Substitutions in an antibody Fv against the N-terminal domain of IGFBP-2

A loop tyrosine, surrounded by hydrophobic antibody side chains, marked this site on the N-terminal domain of pig insulin-like growth factor-binding protein 2 (IGFBP-2). None of these antibodies was made or assayed; structures and binding effects alike were predicted.

Target sequence: VLFRCPPCTPESLAACRPPPAAPPSAGAGPAGDSRAPCELVREPGCGCCSVCARLEGERCGVYTPRCAQGLRCYPHPGSELPLQALVLGEGTCEKR

Starting Fv: VH: QITLKESGPTLVKPTQTLTLTCTFSGFSVNDFWIQASWIRQPPGKALEWLASIMALNVTLNNPSLKSRLTVTKDTSKNQVVLTMTNMDPVDTATYYCARRLLPGYYRRGLDIWGQGTLVTVSS VL: DIQMTQSPSSLSTSVGDRVTITCRASQDIGYNLAWYQQKPGKAPKLLIYAADRLQSGVASRFSGSGSGTDFTFTISSLQPEDVATYFCQQNETFSATFGQGTKLEIK

Numbering is sequential along each chain; H: and L: mark the antibody's heavy and light chains, and target residues have no prefix. Initially that tyrosine, Tyr63, lay against H:Phe32, H:Trp33, H:Leu102 and L:Phe94. CDR-H2 covered the helical residues Leu83, Gln84, Val87 and Leu88, while CDR-L1 and CDR-L2 met Arg17. Each round modified the template, meaning the best design so far.

Round 1. H:A55Y, H:L102Y and L:R53E together gave a predicted loss. H:Ala55 had grazed Tyr63 and Val87, H:Leu102 had rested on Tyr63, and L:Arg53 had hydrogen-bonded to the Ala15 backbone. Two new rings may have crowded Tyr63, but the variant could not be placed reliably enough to tell.

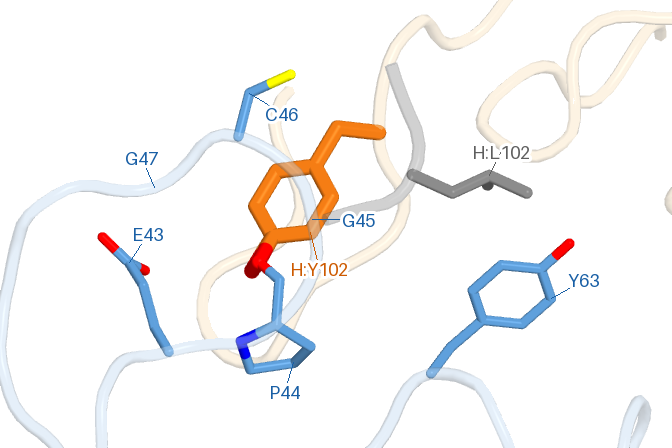
H:L102Y, with the old side chain gray, the new one orange, and target residues including Pro44 and Tyr63 blue. These views use one predicted model apiece and draw its polar contacts as dashes; the text counts only contacts that most of the models share.

Round 2. Pairing H:I34V with L:R53D left predicted binding about level. In CDR-L2, aspartate removed a positive charge near Arg17 but surrendered the hydrogen bond to Ala15 and most of the packing, effects that may have cancelled. Neither side chain at H:34 made steady target contact.

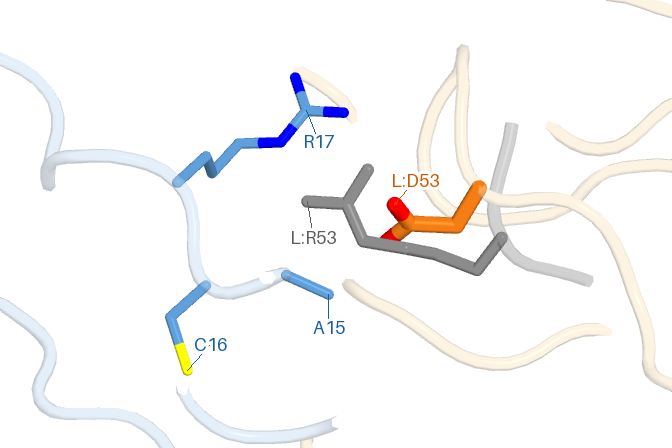
L:R53D beside Ala15, Cys16 and Arg17.

Round 3. H:I34M, H:V58M and H:Y105K produced a predicted loss. H:Met58 kept valine's partners on the helix, and H:34 remained out of contact. In CDR-H3, H:Tyr105 had packed against Glu43 and Val51, with a backbone hydrogen bond to Glu43; lysine only brushed Glu43 and Cys46. Losing the ring was the likeliest cause, despite lysine's complementary charge.

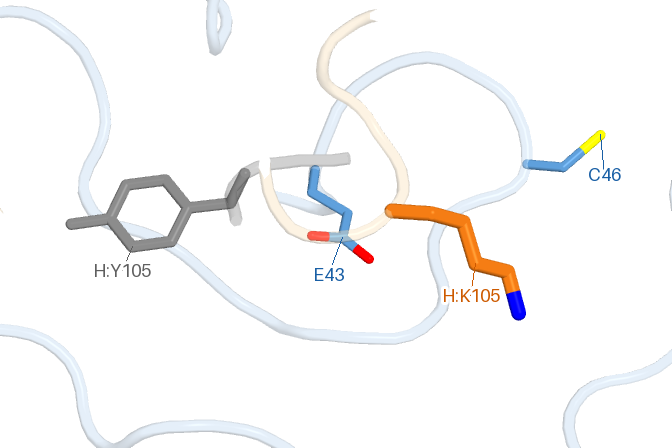
H:Y105K near Glu43 and Cys46, with the old binder overlaid on the new pose.

Round 4. On its own, L:Y31W made no appreciable difference to the prediction. This CDR-L1 position traded Arg17 for Pro20 as the antibody shifted, and H:Tyr105 also reached Pro20. Aromatic faces suit both arginine and proline, so the exchange may have been even.

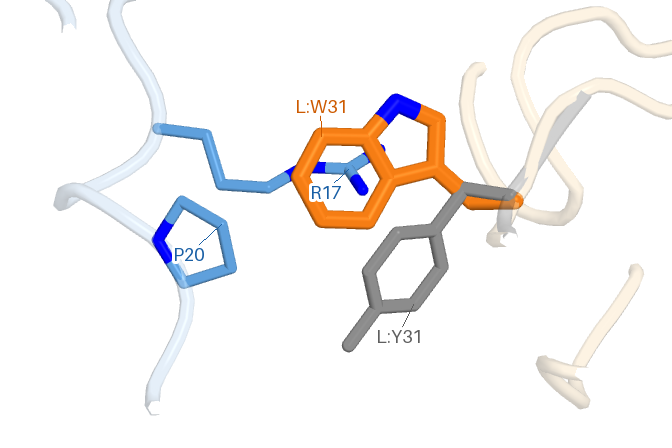
L:Y31W with Arg17 and Pro20, the old binder superimposed on the new pose.

Round 5. Combining H:L101F, L:Y31S and L:R53L led to a predicted loss. L:Leu53 still touched Arg17, but L:Ser31 did not, and in the shifted pose Arg17 lost its salt bridge to L:Asp52 and its hydrogen bond to the L:Ala50 backbone. H:101 stayed off the target. Shedding these Arg17 contacts together plausibly outweighed new packing by H:Tyr105.

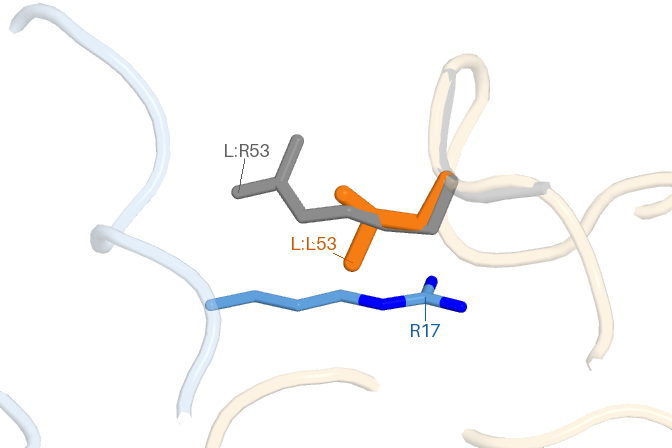
L:R53L beside Arg17, with the old binder overlaid on the new pose.

Round 6. H:S28V, H:W33Y and H:I34K, all in CDR-H1, were predicted to be neutral together. Only H:33 contacted the target: tyrosine kept Phe3 and Gly45 but exchanged Pro44 and Tyr63 for Cys5 and Cys46. The smaller ring apparently found comparable packing.

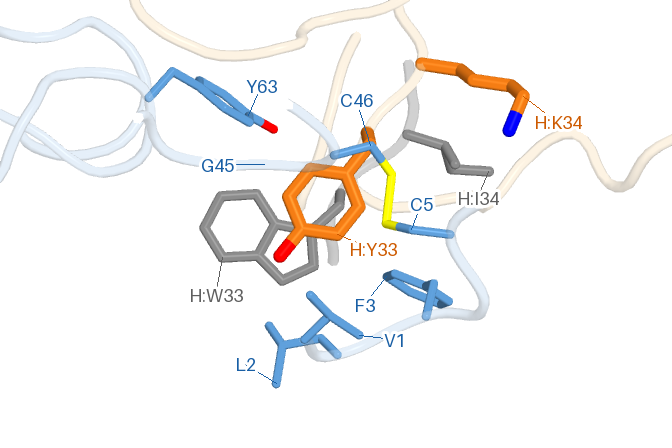
H:W33Y and H:I34K, with target residues including Phe3, Cys5, Gly45 and Tyr63.

Round 7. Tried alone, H:S28V brought neither a predicted gain nor a loss. Neither serine nor valine engaged the target steadily. The pose moved, adding CDR-H1 packing while loosening the light chain's hold on Arg17.

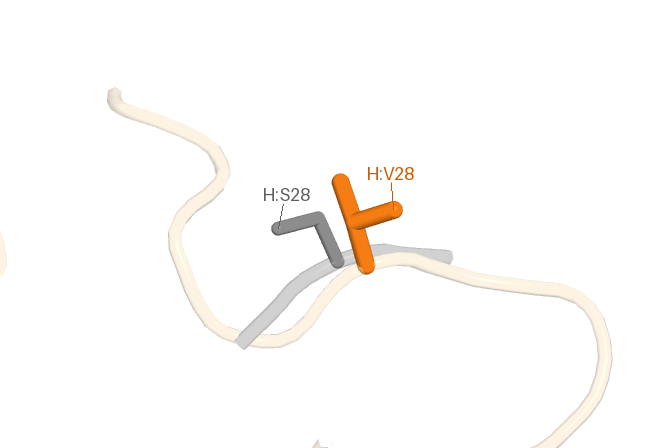
H:S28V, with the old binder overlaid on the new pose and no target residue near enough to draw.

Round 8. With H:W33F and H:L56F, predicted binding held steady. H:Phe56 extended leucine's contact with Leu83 to Val87. H:Phe33 kept Gly45 and Tyr63 and met Arg4 in place of Phe3 and Pro44, while H:Phe32 stopped packing against Tyr63. Wider helix coverage may have been offset in CDR-H1.

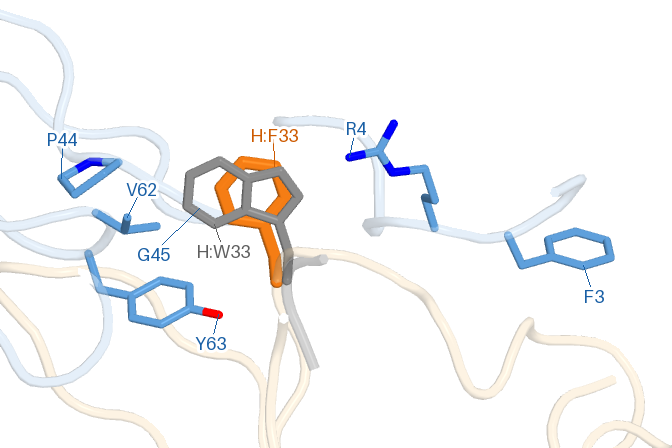
H:W33F among Phe3, Arg4, Pro44, Gly45, Val62 and Tyr63.

Round 9. The single substitution H:P103R gave a predicted gain and entered the template. Proline in CDR-H3 had only skimmed Pro44, whereas arginine lay against Gly45 in a shifted pose. Glycine leaves its backbone accessible to a long side chain, and removing proline may also have let the antibody loop settle.

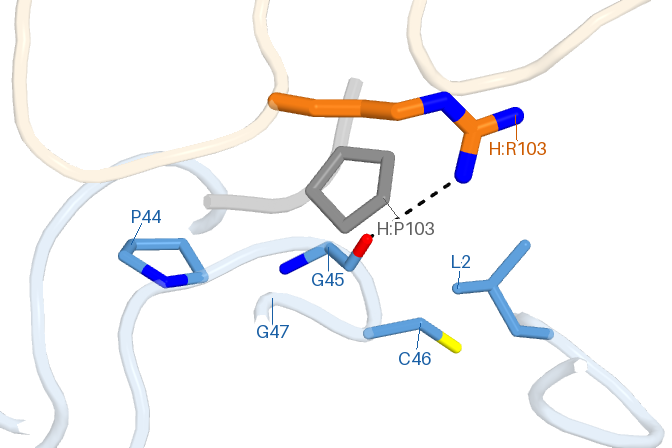
H:P103R near Leu2 and the stretch from Pro44 to Gly47.

Round 10. H:F32I and H:L60I roughly matched the new template in predicted binding. H:Ile32 lost the ring's packing against Val62 and Tyr63 but kept its backbone hydrogen bond to Tyr63, perhaps the more useful interaction. H:Ile60 met Leu88 as leucine had.

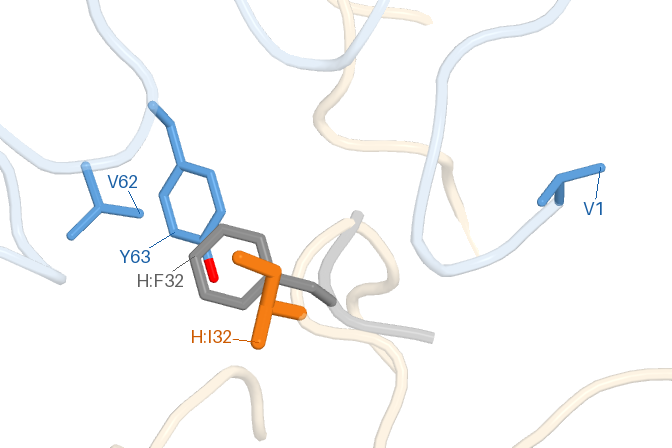
H:F32I with Val1, Val62 and Tyr63.

Round 11. H:W33I left the prediction essentially unchanged. Isoleucine kept Gly45, released Pro44 and Tyr63, and reached Phe3. As the antibody moved, H:Asp31 and H:Phe32 formed backbone hydrogen bonds with Leu2, possibly compensating for the missing indole.

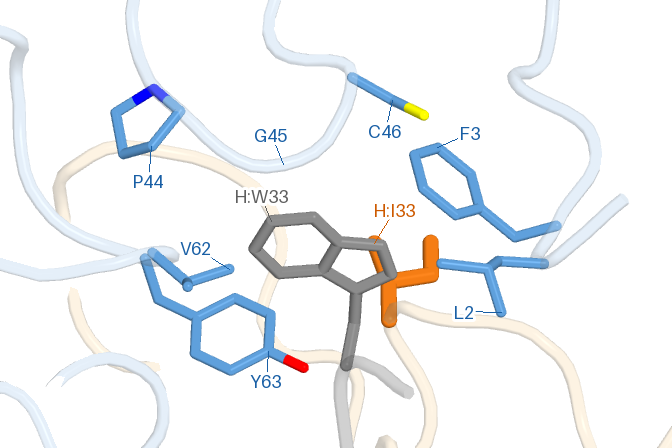
H:W33I amid target residues including Leu2, Phe3, Gly45 and Tyr63.

Round 12. L:Y31S, L:D52W and L:R53W had little net predicted effect. In this template L:Asp52 merely grazed Pro20, so it had no salt bridge to lose. Both tryptophans lay against Arg17, and L:31 moved from Pro23 to Pro20. Aromatic packing and relief of charge repulsion may have balanced the lost hydrogen bond from L:Arg53 to the Pro18 backbone.

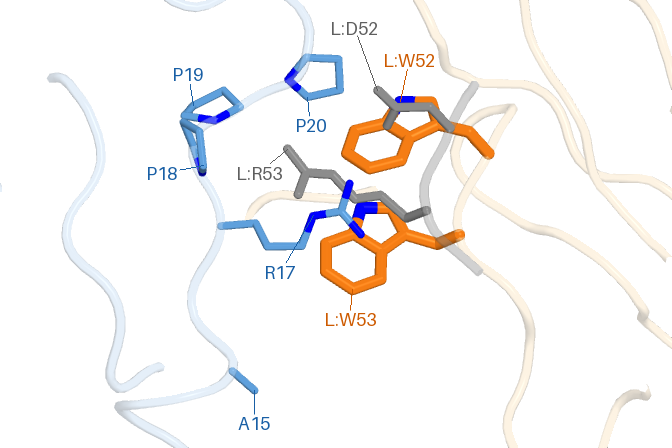
L:R53W and L:D52W alongside Ala15 and the stretch from Arg17 to Pro20.

Round 13. H:L56F, L:N91T and L:T93S yielded a slight predicted gain, and all were carried forward. H:Phe56 again spanned Leu83 and Val87, and H:Met54 picked up Leu88; neither CDR-L3 position made steady contact before or after. Fuller coverage of the hydrophobic helix was a plausible reason, although H:L56F was never isolated and had been part of a neutral pair in round 8.

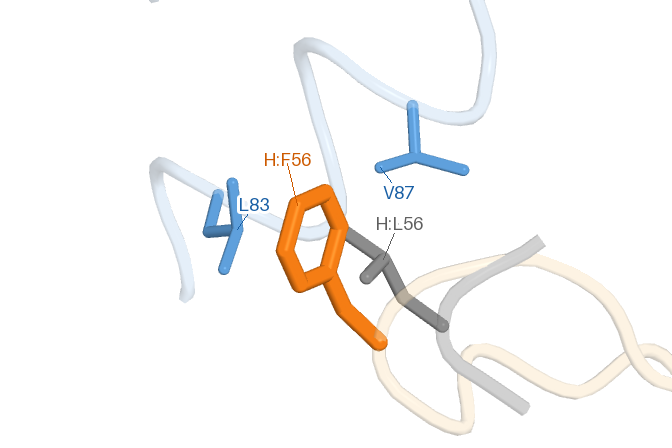
H:L56F beside Leu83 and Val87.

Round 14. For H:Y106N with L:F94A, the result was a predicted loss. H:Tyr106 had leaned on Arg17, and L:Phe94 in CDR-L3 had bridged Tyr63 and Leu88; neither replacement held any steady contact. Leu88 also slipped away from H:Met54 and H:Leu60, suggesting that the hydrophobic cluster had loosened.

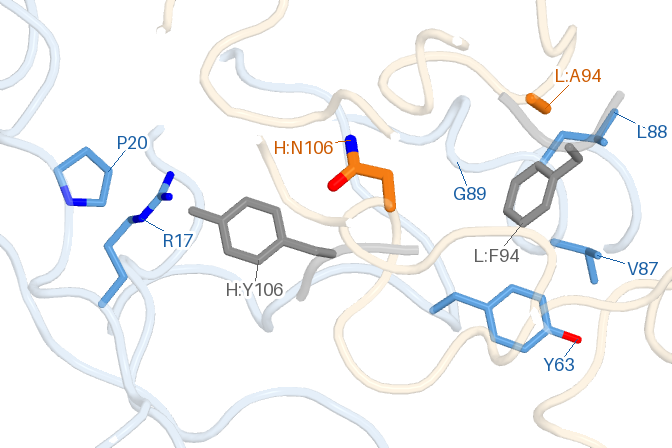
L:F94A and H:Y106N, with target residues including Arg17, Tyr63 and Leu88.

Round 15. Introducing H:F32Y and H:L60I scarcely altered predicted binding. H:Tyr32 retained Val62 and the backbone hydrogen bond to Tyr63, and H:Ile60 retained Leu88. Tyr63 lost packing from H:32 and H:Met54 but gained hydrogen bonds with H:Ala55 and H:Arg107, apparently an even trade.

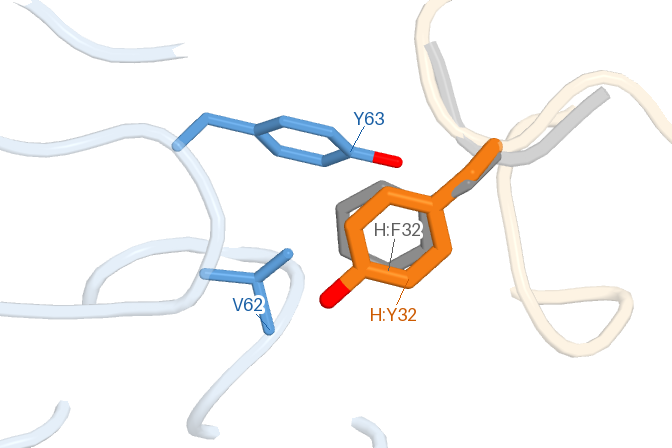
H:F32Y next to Val62 and Tyr63.

Round 16. H:L60V, H:R103N and L:R53Y came out level with the template in the prediction. The shorter H:Val60 hardly reached Leu88, while L:Tyr53 kept the Ala15 hydrogen bond and met Arg17 without repulsion. H:Asn103 lost arginine's hydrogen bond to Gly45 but still packed there, hinting that the gain in round 9 did not depend on charge.

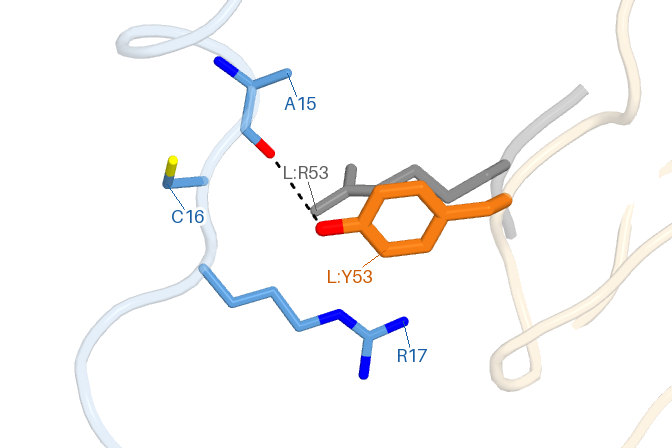
L:R53Y near Ala15, Cys16 and Arg17.

Round 17. From H:M54F and H:Y106S came a slight predicted gain, and both joined the template. H:Phe54 touched Tyr63, Val87 and Leu88 as methionine had, and the H:Ala55 backbone gained a hydrogen bond to Tyr63. H:Ser106 gave up Arg17. A rigid ring may have filled the hydrophobic patch better, though neither substitution was tried alone. That H:Tyr106 could go here pointed toward L:F94A as the trouble in round 14.

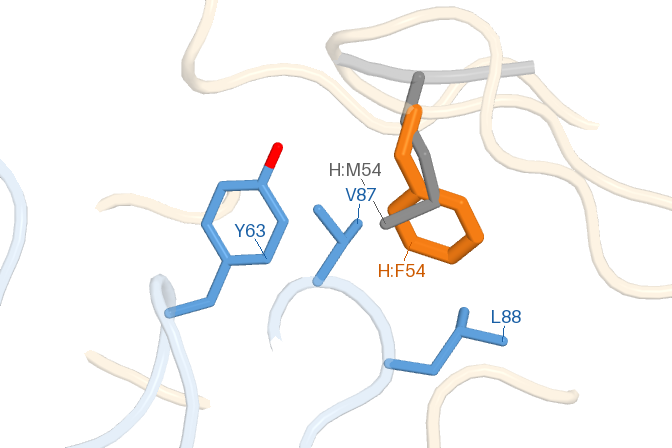
H:M54F with Tyr63, Val87 and Leu88.

The best design carried H:M54F, H:L56F, H:P103R, H:Y106S, L:N91T and L:T93S. It showed a large predicted gain over the start, with an interface modelled at moderate confidence.

Final Fv: VH: QITLKESGPTLVKPTQTLTLTCTFSGFSVNDFWIQASWIRQPPGKALEWLASIFAFNVTLNNPSLKSRLTVTKDTSKNQVVLTMTNMDPVDTATYYCARRLLRGYSRRGLDIWGQGTLVTVSS VL: DIQMTQSPSSLSTSVGDRVTITCRASQDIGYNLAWYQQKPGKAPKLLIYAADRLQSGVASRFSGSGSGTDFTFTISSLQPEDVATYFCQQTESFSATFGQGTKLEIK

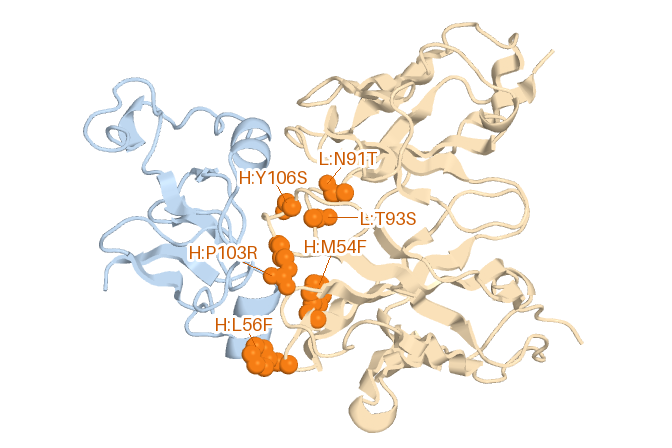
The final complex, with the target pale blue, the binder pale orange and the substituted side chains as orange spheres.

The predictions favored a hydrophobic cover over Tyr63 and the helix from Leu83 to Leu88: phenylalanines at H:54, H:56 and L:94, supported by aliphatic residues at H:58, H:60 and H:102. Along the loop from Glu43 to Gly45, they favored a residue at H:103 that reached Gly45, arginine being the only substitution to give a gain alone. The best model also retained H:Tyr105, which packed against Pro44, Arg54, Thr64 and Pro65, and a salt bridge linked H:Arg107 to Glu43.

CDR-H1 accepted various aromatic or aliphatic side chains at H:32 and H:33, and Arg17 accepted either acidic or aromatic partners. The changes to avoid, each seen only in combination, were alanine at L:94, lysine at H:105, tyrosines at H:55 and H:102, and stripping several light-chain contacts from Arg17 at once.